Minibinder variants against an oomycete DUF4145 domain-containing protein

The target is a DUF4145 domain-containing protein from Oomycota, possibly a single domain of it.

Target sequence: MGNVSSKNGFVYSANDYQLAIEASKELEFLLETHFGAHGQGLHERVSSVETSIPVPTVRSIRYVATLRNRLIHDREMRALPDRAMFIKKFDDAMAEINIILEKRRIDAGGGQAPGECIIS

Starting binder sequence: NPVETEAEMNRNMMMIKQAFRHIDAGRLDQARAILDQLERRRRGLSPDVRRKLDAAKENLELA

A model of the two together, with the target as the first chain:
């Protein structure tokens, strides 16, 4: 088995179905948890909060949603047509979401930096 | 000029949401029908609705 990569605790499965399903689930979770999104599918969740998210990020999330839906519903499609592009769109969405969340954390905490660790 | 109209915008936004629900479910013909209906009325749509219509059409092309 080749090396699987990880970023922010997300493991990029070598199986395209697993990758697409888990990427969609991750985005659904983040939108619900941090933006108050609701709905059953990822497109619906995006729609419920899209005014809170930059337009380019919405487009990246919708790309992920649509490609996952194709894998699930189109019996002729047995792999992502462009795995690298799928990962790029997912990574772009995750990066922007993390930027938004980090900014919220800084603004809420008054800019407090991580404390110096006591190391023996 | 009379408000064109929060109610109409809300209905059109709900139609776009329904098109995305159809895309989520793989019902592409139904999504297309909704988006074609909105496209026929494009001139009367607000810029925000037009932008969302274009996004839905883009995703239907991917689907």
């Amino acid at each position: 088995m080749g090396n699987v990569s990880s970023k922010n605790g997300f493991v990029y499965s070598a199986n395209d179905y697993q990758l697409a399903i888990e990427a969609s689930k991750e985005l659904e979770f983040l939108l619900e948890t941090h933006f108050g999104a609701h709905g059953q599918g990822l497109h619906e969740r995006v729609s419920s909060v899209e005014t809170s998210i930059p337009v380019p990020t919405v487009r990246s999330i919708r790309y992920v949603a649509t490609l996952r839906n194709r894998l699930i519903h189109d019996r002729e499609m047995r792999a992502l047509p462009d795995r690298a592009m799928f990962i790029k769109k997912f990574d772009d969405a995750m990066a922007e979401i993390n930027i938004i969340l980090e900014k919220r954390r800084i603004d809420a905490g008054g800019g407090q930096a991580p404390g110096e660790c006591i190391i023996s | 000029n009379p408000v064109e109209t929060e109610a109409e915008m809300n209905r059109n936004m709900m139609m776009i949401k329904q098109a995305f629900r159809h895309i989520d479910a793989g019902r592409l013909d139904q999504a297309r029908a909704i988006l074609d209906q909105l496209e026929r009325r494009r001139r009367g749509l607000s810029p925000d609705v037009r932008r969302k219509l274009d996004a839905a059409k883009e995703n239907l092309e991917l689907a």

All structures and effects on binding here are a prediction model's estimates, not measurements.

The first variant, E58W, is predicted to impair binding. In the parent sequence, E58 on binder helix 3 forms a salt bridge with target R59. Tryptophan cannot supply that charge, and the model finds no reliable placement for the variant.

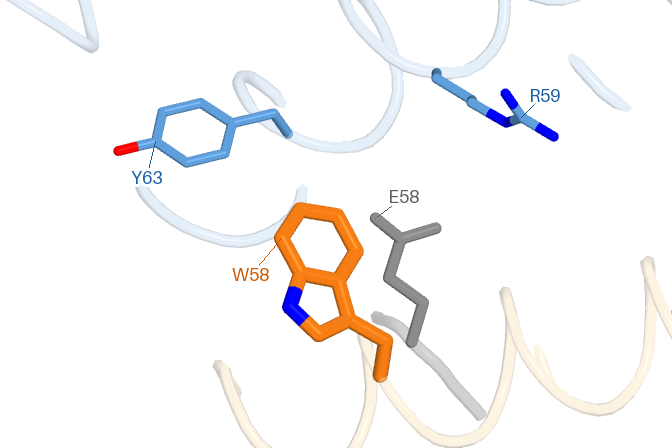
Binder mutation E58W near target R59 and Y63, with the old side chain in gray, the new one in orange and target residues in blue. These views use one predicted model apiece and draw its polar contacts as dashes; the text counts only contacts that most of the models share.

F20M gives a predicted loss. F20, on binder helix 1, rests against target H43 and R62, both of which can pair well with an aromatic ring. With flexible methionine in its place, the binding pose is uncertain.

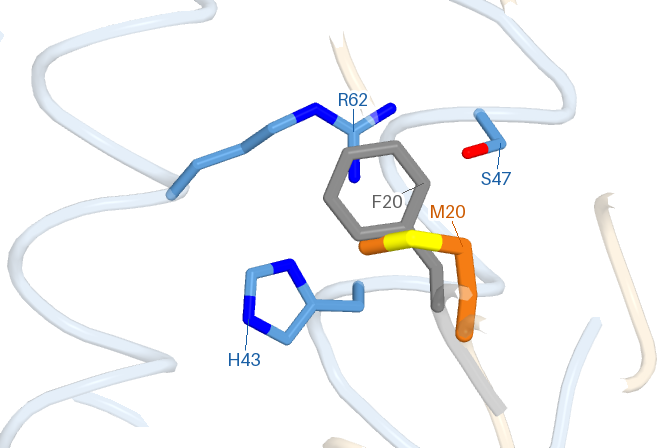
F20M with target H43, S47 and R62.

F20L is also predicted to impair binding and leaves the pose unresolved. Leucine is hydrophobic but lacks a flat ring, so hydrophobicity alone seems insufficient beside target H43 and R62.

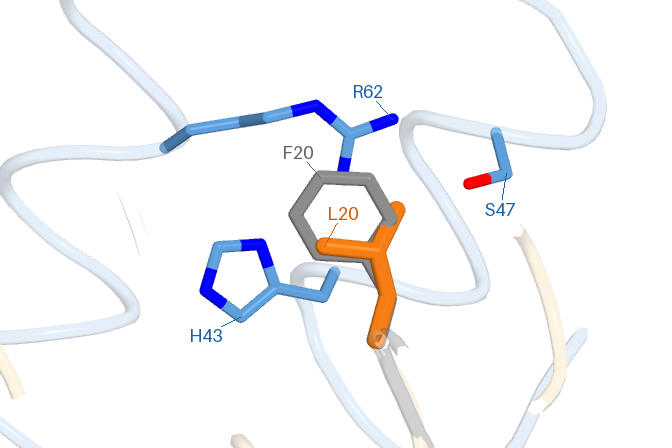
F20L laid onto the parent's pose, with target H43, S47 and R62.

For N59Y, the prediction is a loss. Binder N59, on helix 3, lies against target H43 and R62 and hydrogen bonds to target T66. Tyrosine may be too large for this space, though the variant docks too uncertainly to tell.

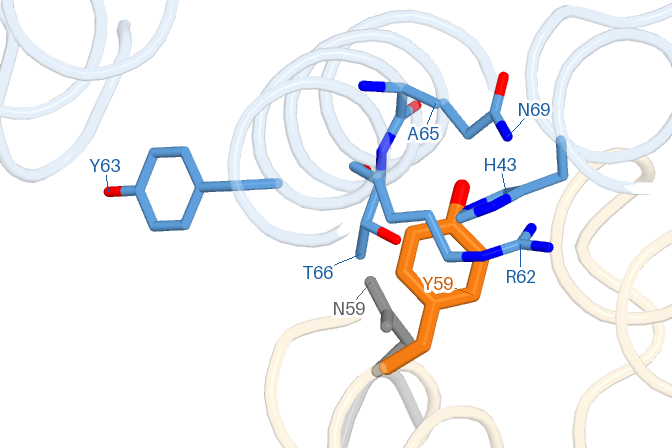
N59Y laid onto the parent's pose, with target H43, R62, Y63 and T66.

K52H is predicted to impair binding, with no dependable pose. K52, on binder helix 3, makes a salt bridge with target E50, and the shorter, mostly neutral histidine is probably a poor partner for that carboxylate.

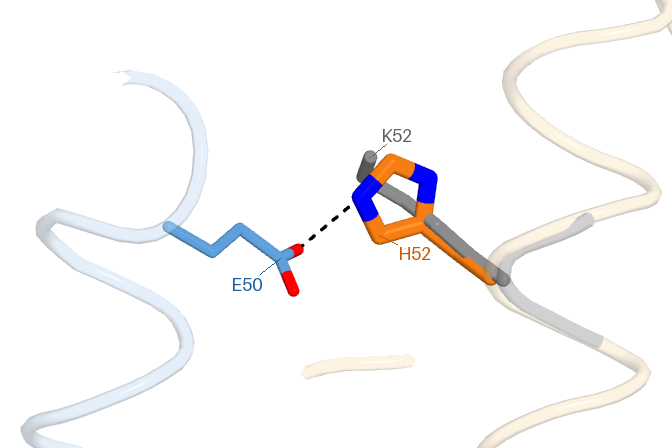
K52H with target E50.

Combining F20L and R21K brings a predicted loss and an uncertain complex. In the parent, binder R21 lies against target E44 and forms a salt bridge with it. Lysine keeps the charge, but since F20L is unfavorable alone, the effect of R21K is unknown.

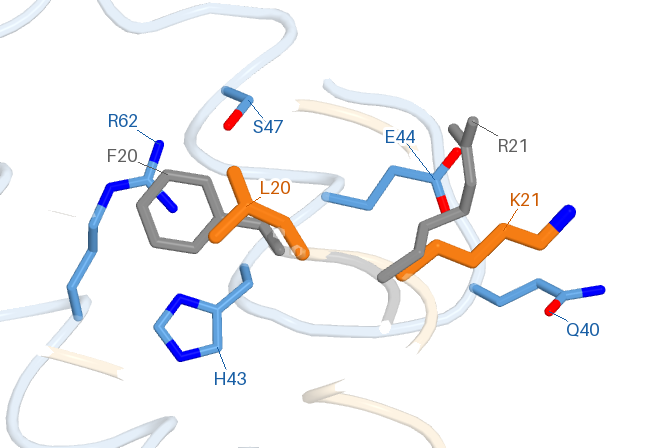
F20L and R21K with target H43, E44, S47 and R62.

I23M is predicted to improve binding greatly and becomes the parent sequence. On binder helix 1, I23 sits against target H43, whereas M23 only grazes target H43 and N69. The salt bridge from binder R21 to target E44 also disappears, so the contacts do not explain the gain. Unbranched methionine may simply let the helix settle more comfortably.

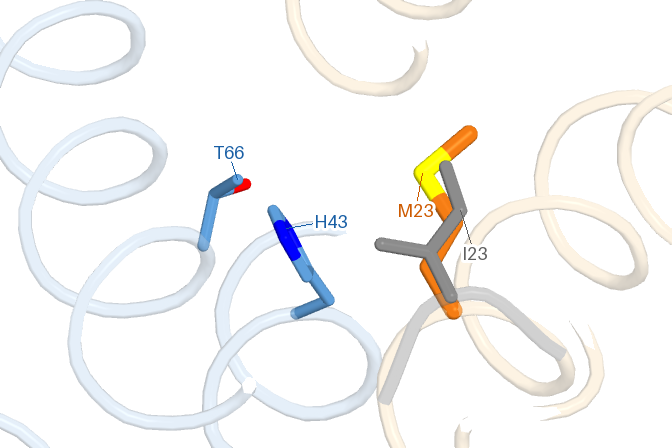
I23M with target H43 and T66.

E58G with L62V produces a large predicted loss, and the binder can no longer be placed with confidence. In the parent, binder E58 pairs with target R59, while binder L62 leans on target Y63 and makes a backbone hydrogen bond with target R70. Glycine removes the charge, valine shortens the hydrophobic side chain, and both suit a helix less well. Either mutation could be responsible.

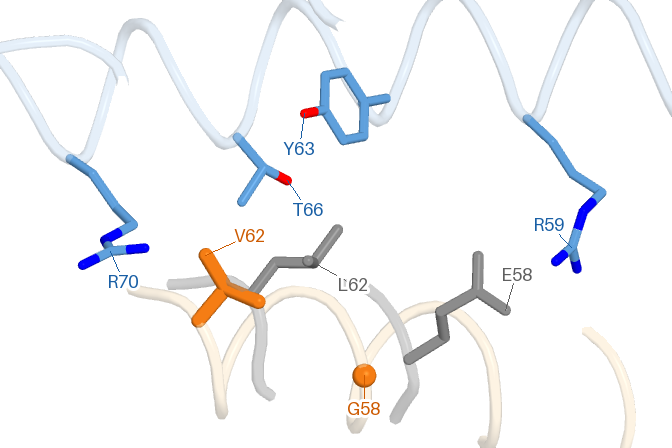
E58G and L62V with target R59, Y63, T66 and R70.

E58M is predicted to impair binding severely. The salt bridge to target R59 is gone, and methionine finds no lasting contact to replace it. Binder R21 regains its bridge to target E44, which apparently does not compensate.

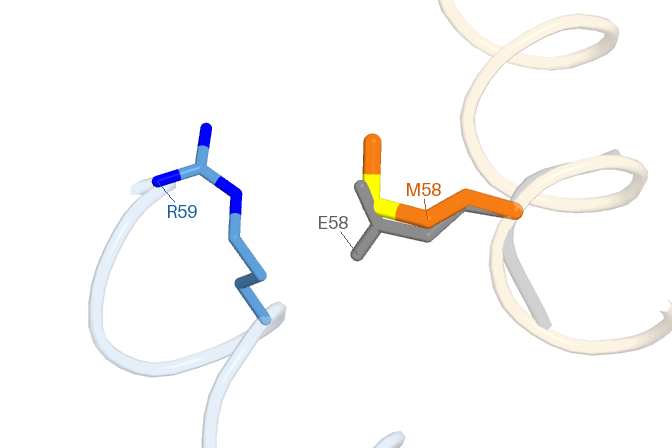
E58M with target R59.

E58D leaves predicted binding about the same and is not kept. The shorter aspartate also loses the bridge to target R59, and binder N59 no longer rests on target H43. Set against the tryptophan, glycine and methionine variants, this suggests that a negative charge near target R59 matters more than that particular bridge.

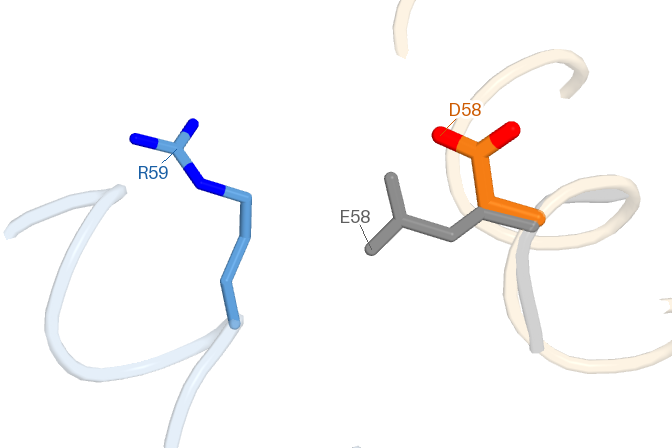
E58D with target R59.

K52R yields a predicted gain and joins the parent sequence. Like lysine, arginine lies against target E50 and forms a salt bridge with it. The contacts are of the same kind, but the broad guanidinium group may engage the carboxylate better. Together with K52H, this points to a need for a long, positively charged side chain.

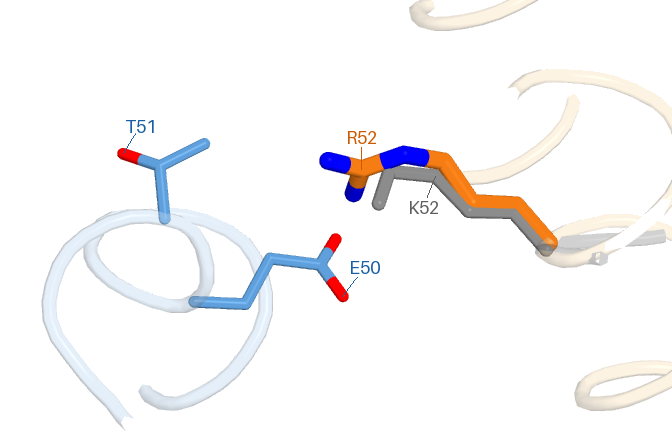
K52R with target E50 and T51.

A55D and L60A together are predicted to improve binding, and both are carried forward. Neither of these helix 3 alanine and leucine residues has a stable target contact in the parent. A60 still has none, but D55 rests against target R59 and forms a salt bridge with it. Binder R51 now touches target V55, at the cost of approaching the like-charged target R59, and binder N59 loses its packing against target H43. The new bridge is a plausible source of the gain, although neither mutation is tested alone.

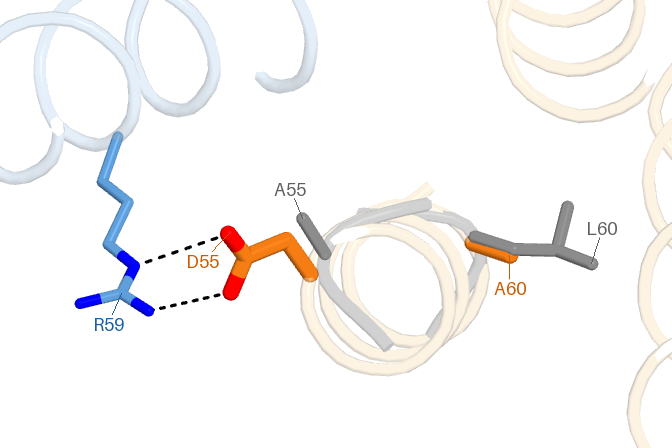
A55D and L60A with target R59.

With K17Q, predicted binding is essentially unchanged, so the parent stays. On binder helix 1, glutamine lies against target S47 just as lysine does, suggesting that this contact needs no positive charge.

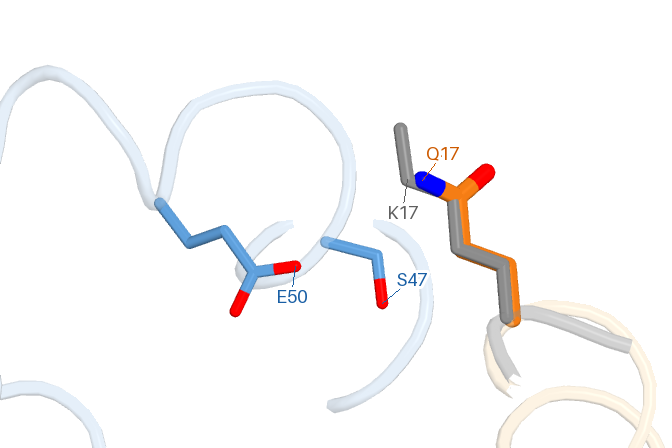
K17Q with target S47 and E50.

F20T causes a large predicted loss, with no trustworthy pose. Small, polar threonine probably cannot cover the surface of target H43 and R62 that the phenylalanine ring occupies.

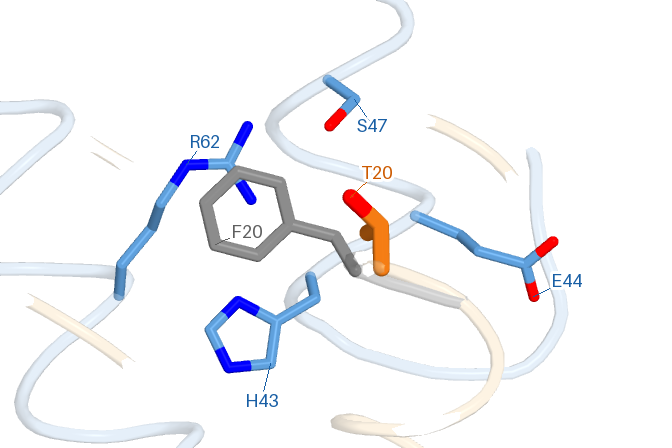
F20T with target H43, E44, S47 and R62.

A25R makes little predicted difference and is not adopted. A25, on binder helix 1, just brushes target H73, while arginine reaches target E44 and forms a salt bridge. Binder D24 also ends up near the like-charged target E44, which may cancel the benefit.

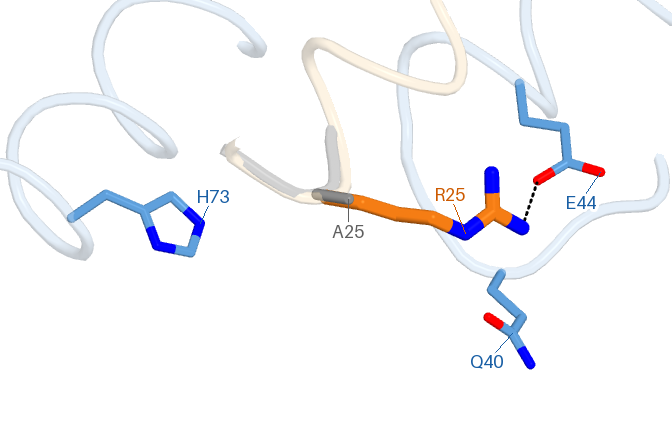
A25R with target Q40, E44 and H73.

N59W with A63T is predicted to impair binding sharply. Binder W59 spreads over target H43, R59, R62, Y63 and T66, but gives up the hydrogen bond to T66. At the binder's tail, T63 skims target T66 and R70, as alanine does. Binder R21 and E58 recover their bridges to target E44 and R59, while binder R51 and D55 lose their packing on target V55 and R59. The bulky ring may displace helix 3, though a contribution from A63T cannot be excluded.

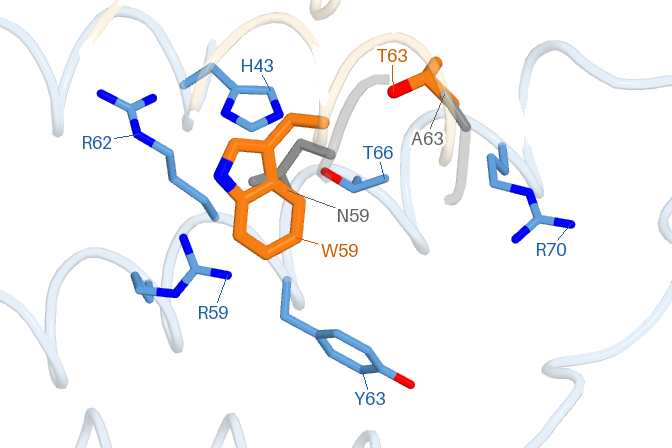
N59W and A63T with target H43, R59, R62, Y63, T66 and R70.

F20L, made this time in the current parent sequence, gives a large predicted loss. Leucine touches target H43 and R62 just as phenylalanine does, so the contact partners do not explain the difference. Every replacement at this position removes the aromatic ring, which suggests that its shape and stacking are what count.

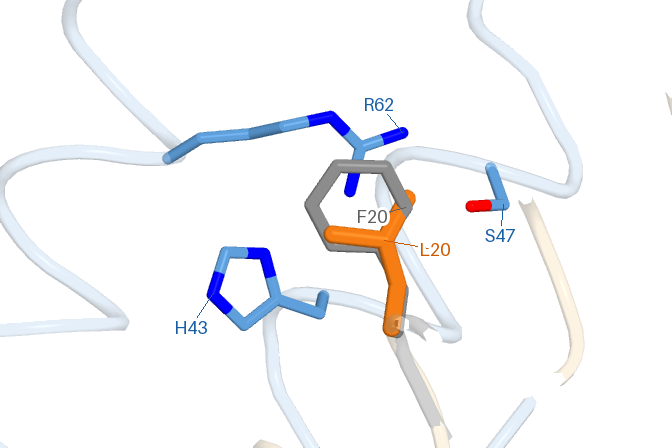
F20L with target H43, S47 and R62.

N59Y in the same parent is predicted to impair binding greatly. Binder Y59 trades the hydrogen bond with target T66 for one with the backbone of target R59, and rests on target R62. Binder M23 gains a backbone hydrogen bond with target N69, and binder L62 touches target T66. As in the tryptophan variant, however, binder R51 and D55 lose their packing on target V55 and R59. A large ring here seems to disturb the seating of helix 3.

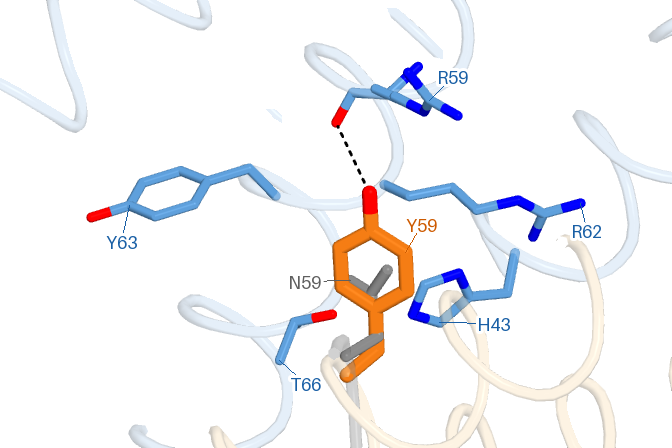
N59Y with target H43, R59, R62, Y63 and T66.

The best design carries I23M, K52R, A55D and L60A. It has a confidently modelled interface and a large predicted gain in binding over the start.

Final binder sequence: NPVETEAEMNRNMMMIKQAFRHMDAGRLDQARAILDQLERRRRGLSPDVRRRLDDAKENAELA

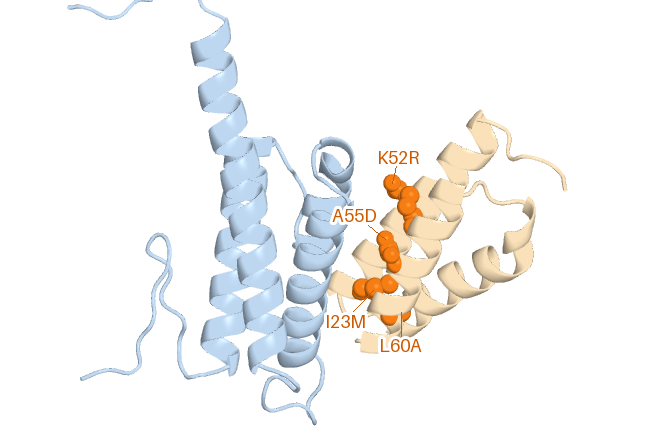
The final complex, with the target in pale blue, the binder in pale orange and the side chains that differ from the start as orange spheres.

For this target, the predictions favor a binder that presents two helices to a largely polar, charged surface. On binder helix 1, they favor phenylalanine at position 20, against target H43 and R62, and methionine over isoleucine at 23. Binder D24, never varied, lies against target G41 and H43 and hydrogen bonds to target N69 and the backbone of target H43 and E44. Binder R21 rests on target E44, though a salt bridge there appears dispensable, and position 17 accepts lysine or glutamine beside target S47.

On binder helix 3, the predictions favor arginine at 52 for target E50, acidic residues near target R59 at 58 and probably 55, and a small, polar asparagine at 59 to hydrogen bond with target T66. Binder L62 adds hydrophobic contact with target Y63 and L67 and a backbone hydrogen bond with target R70. They disfavor removing the ring at binder position 20, weakening the charge at 52 or 58, and placing a bulky aromatic at 59, even when it touches more of the target.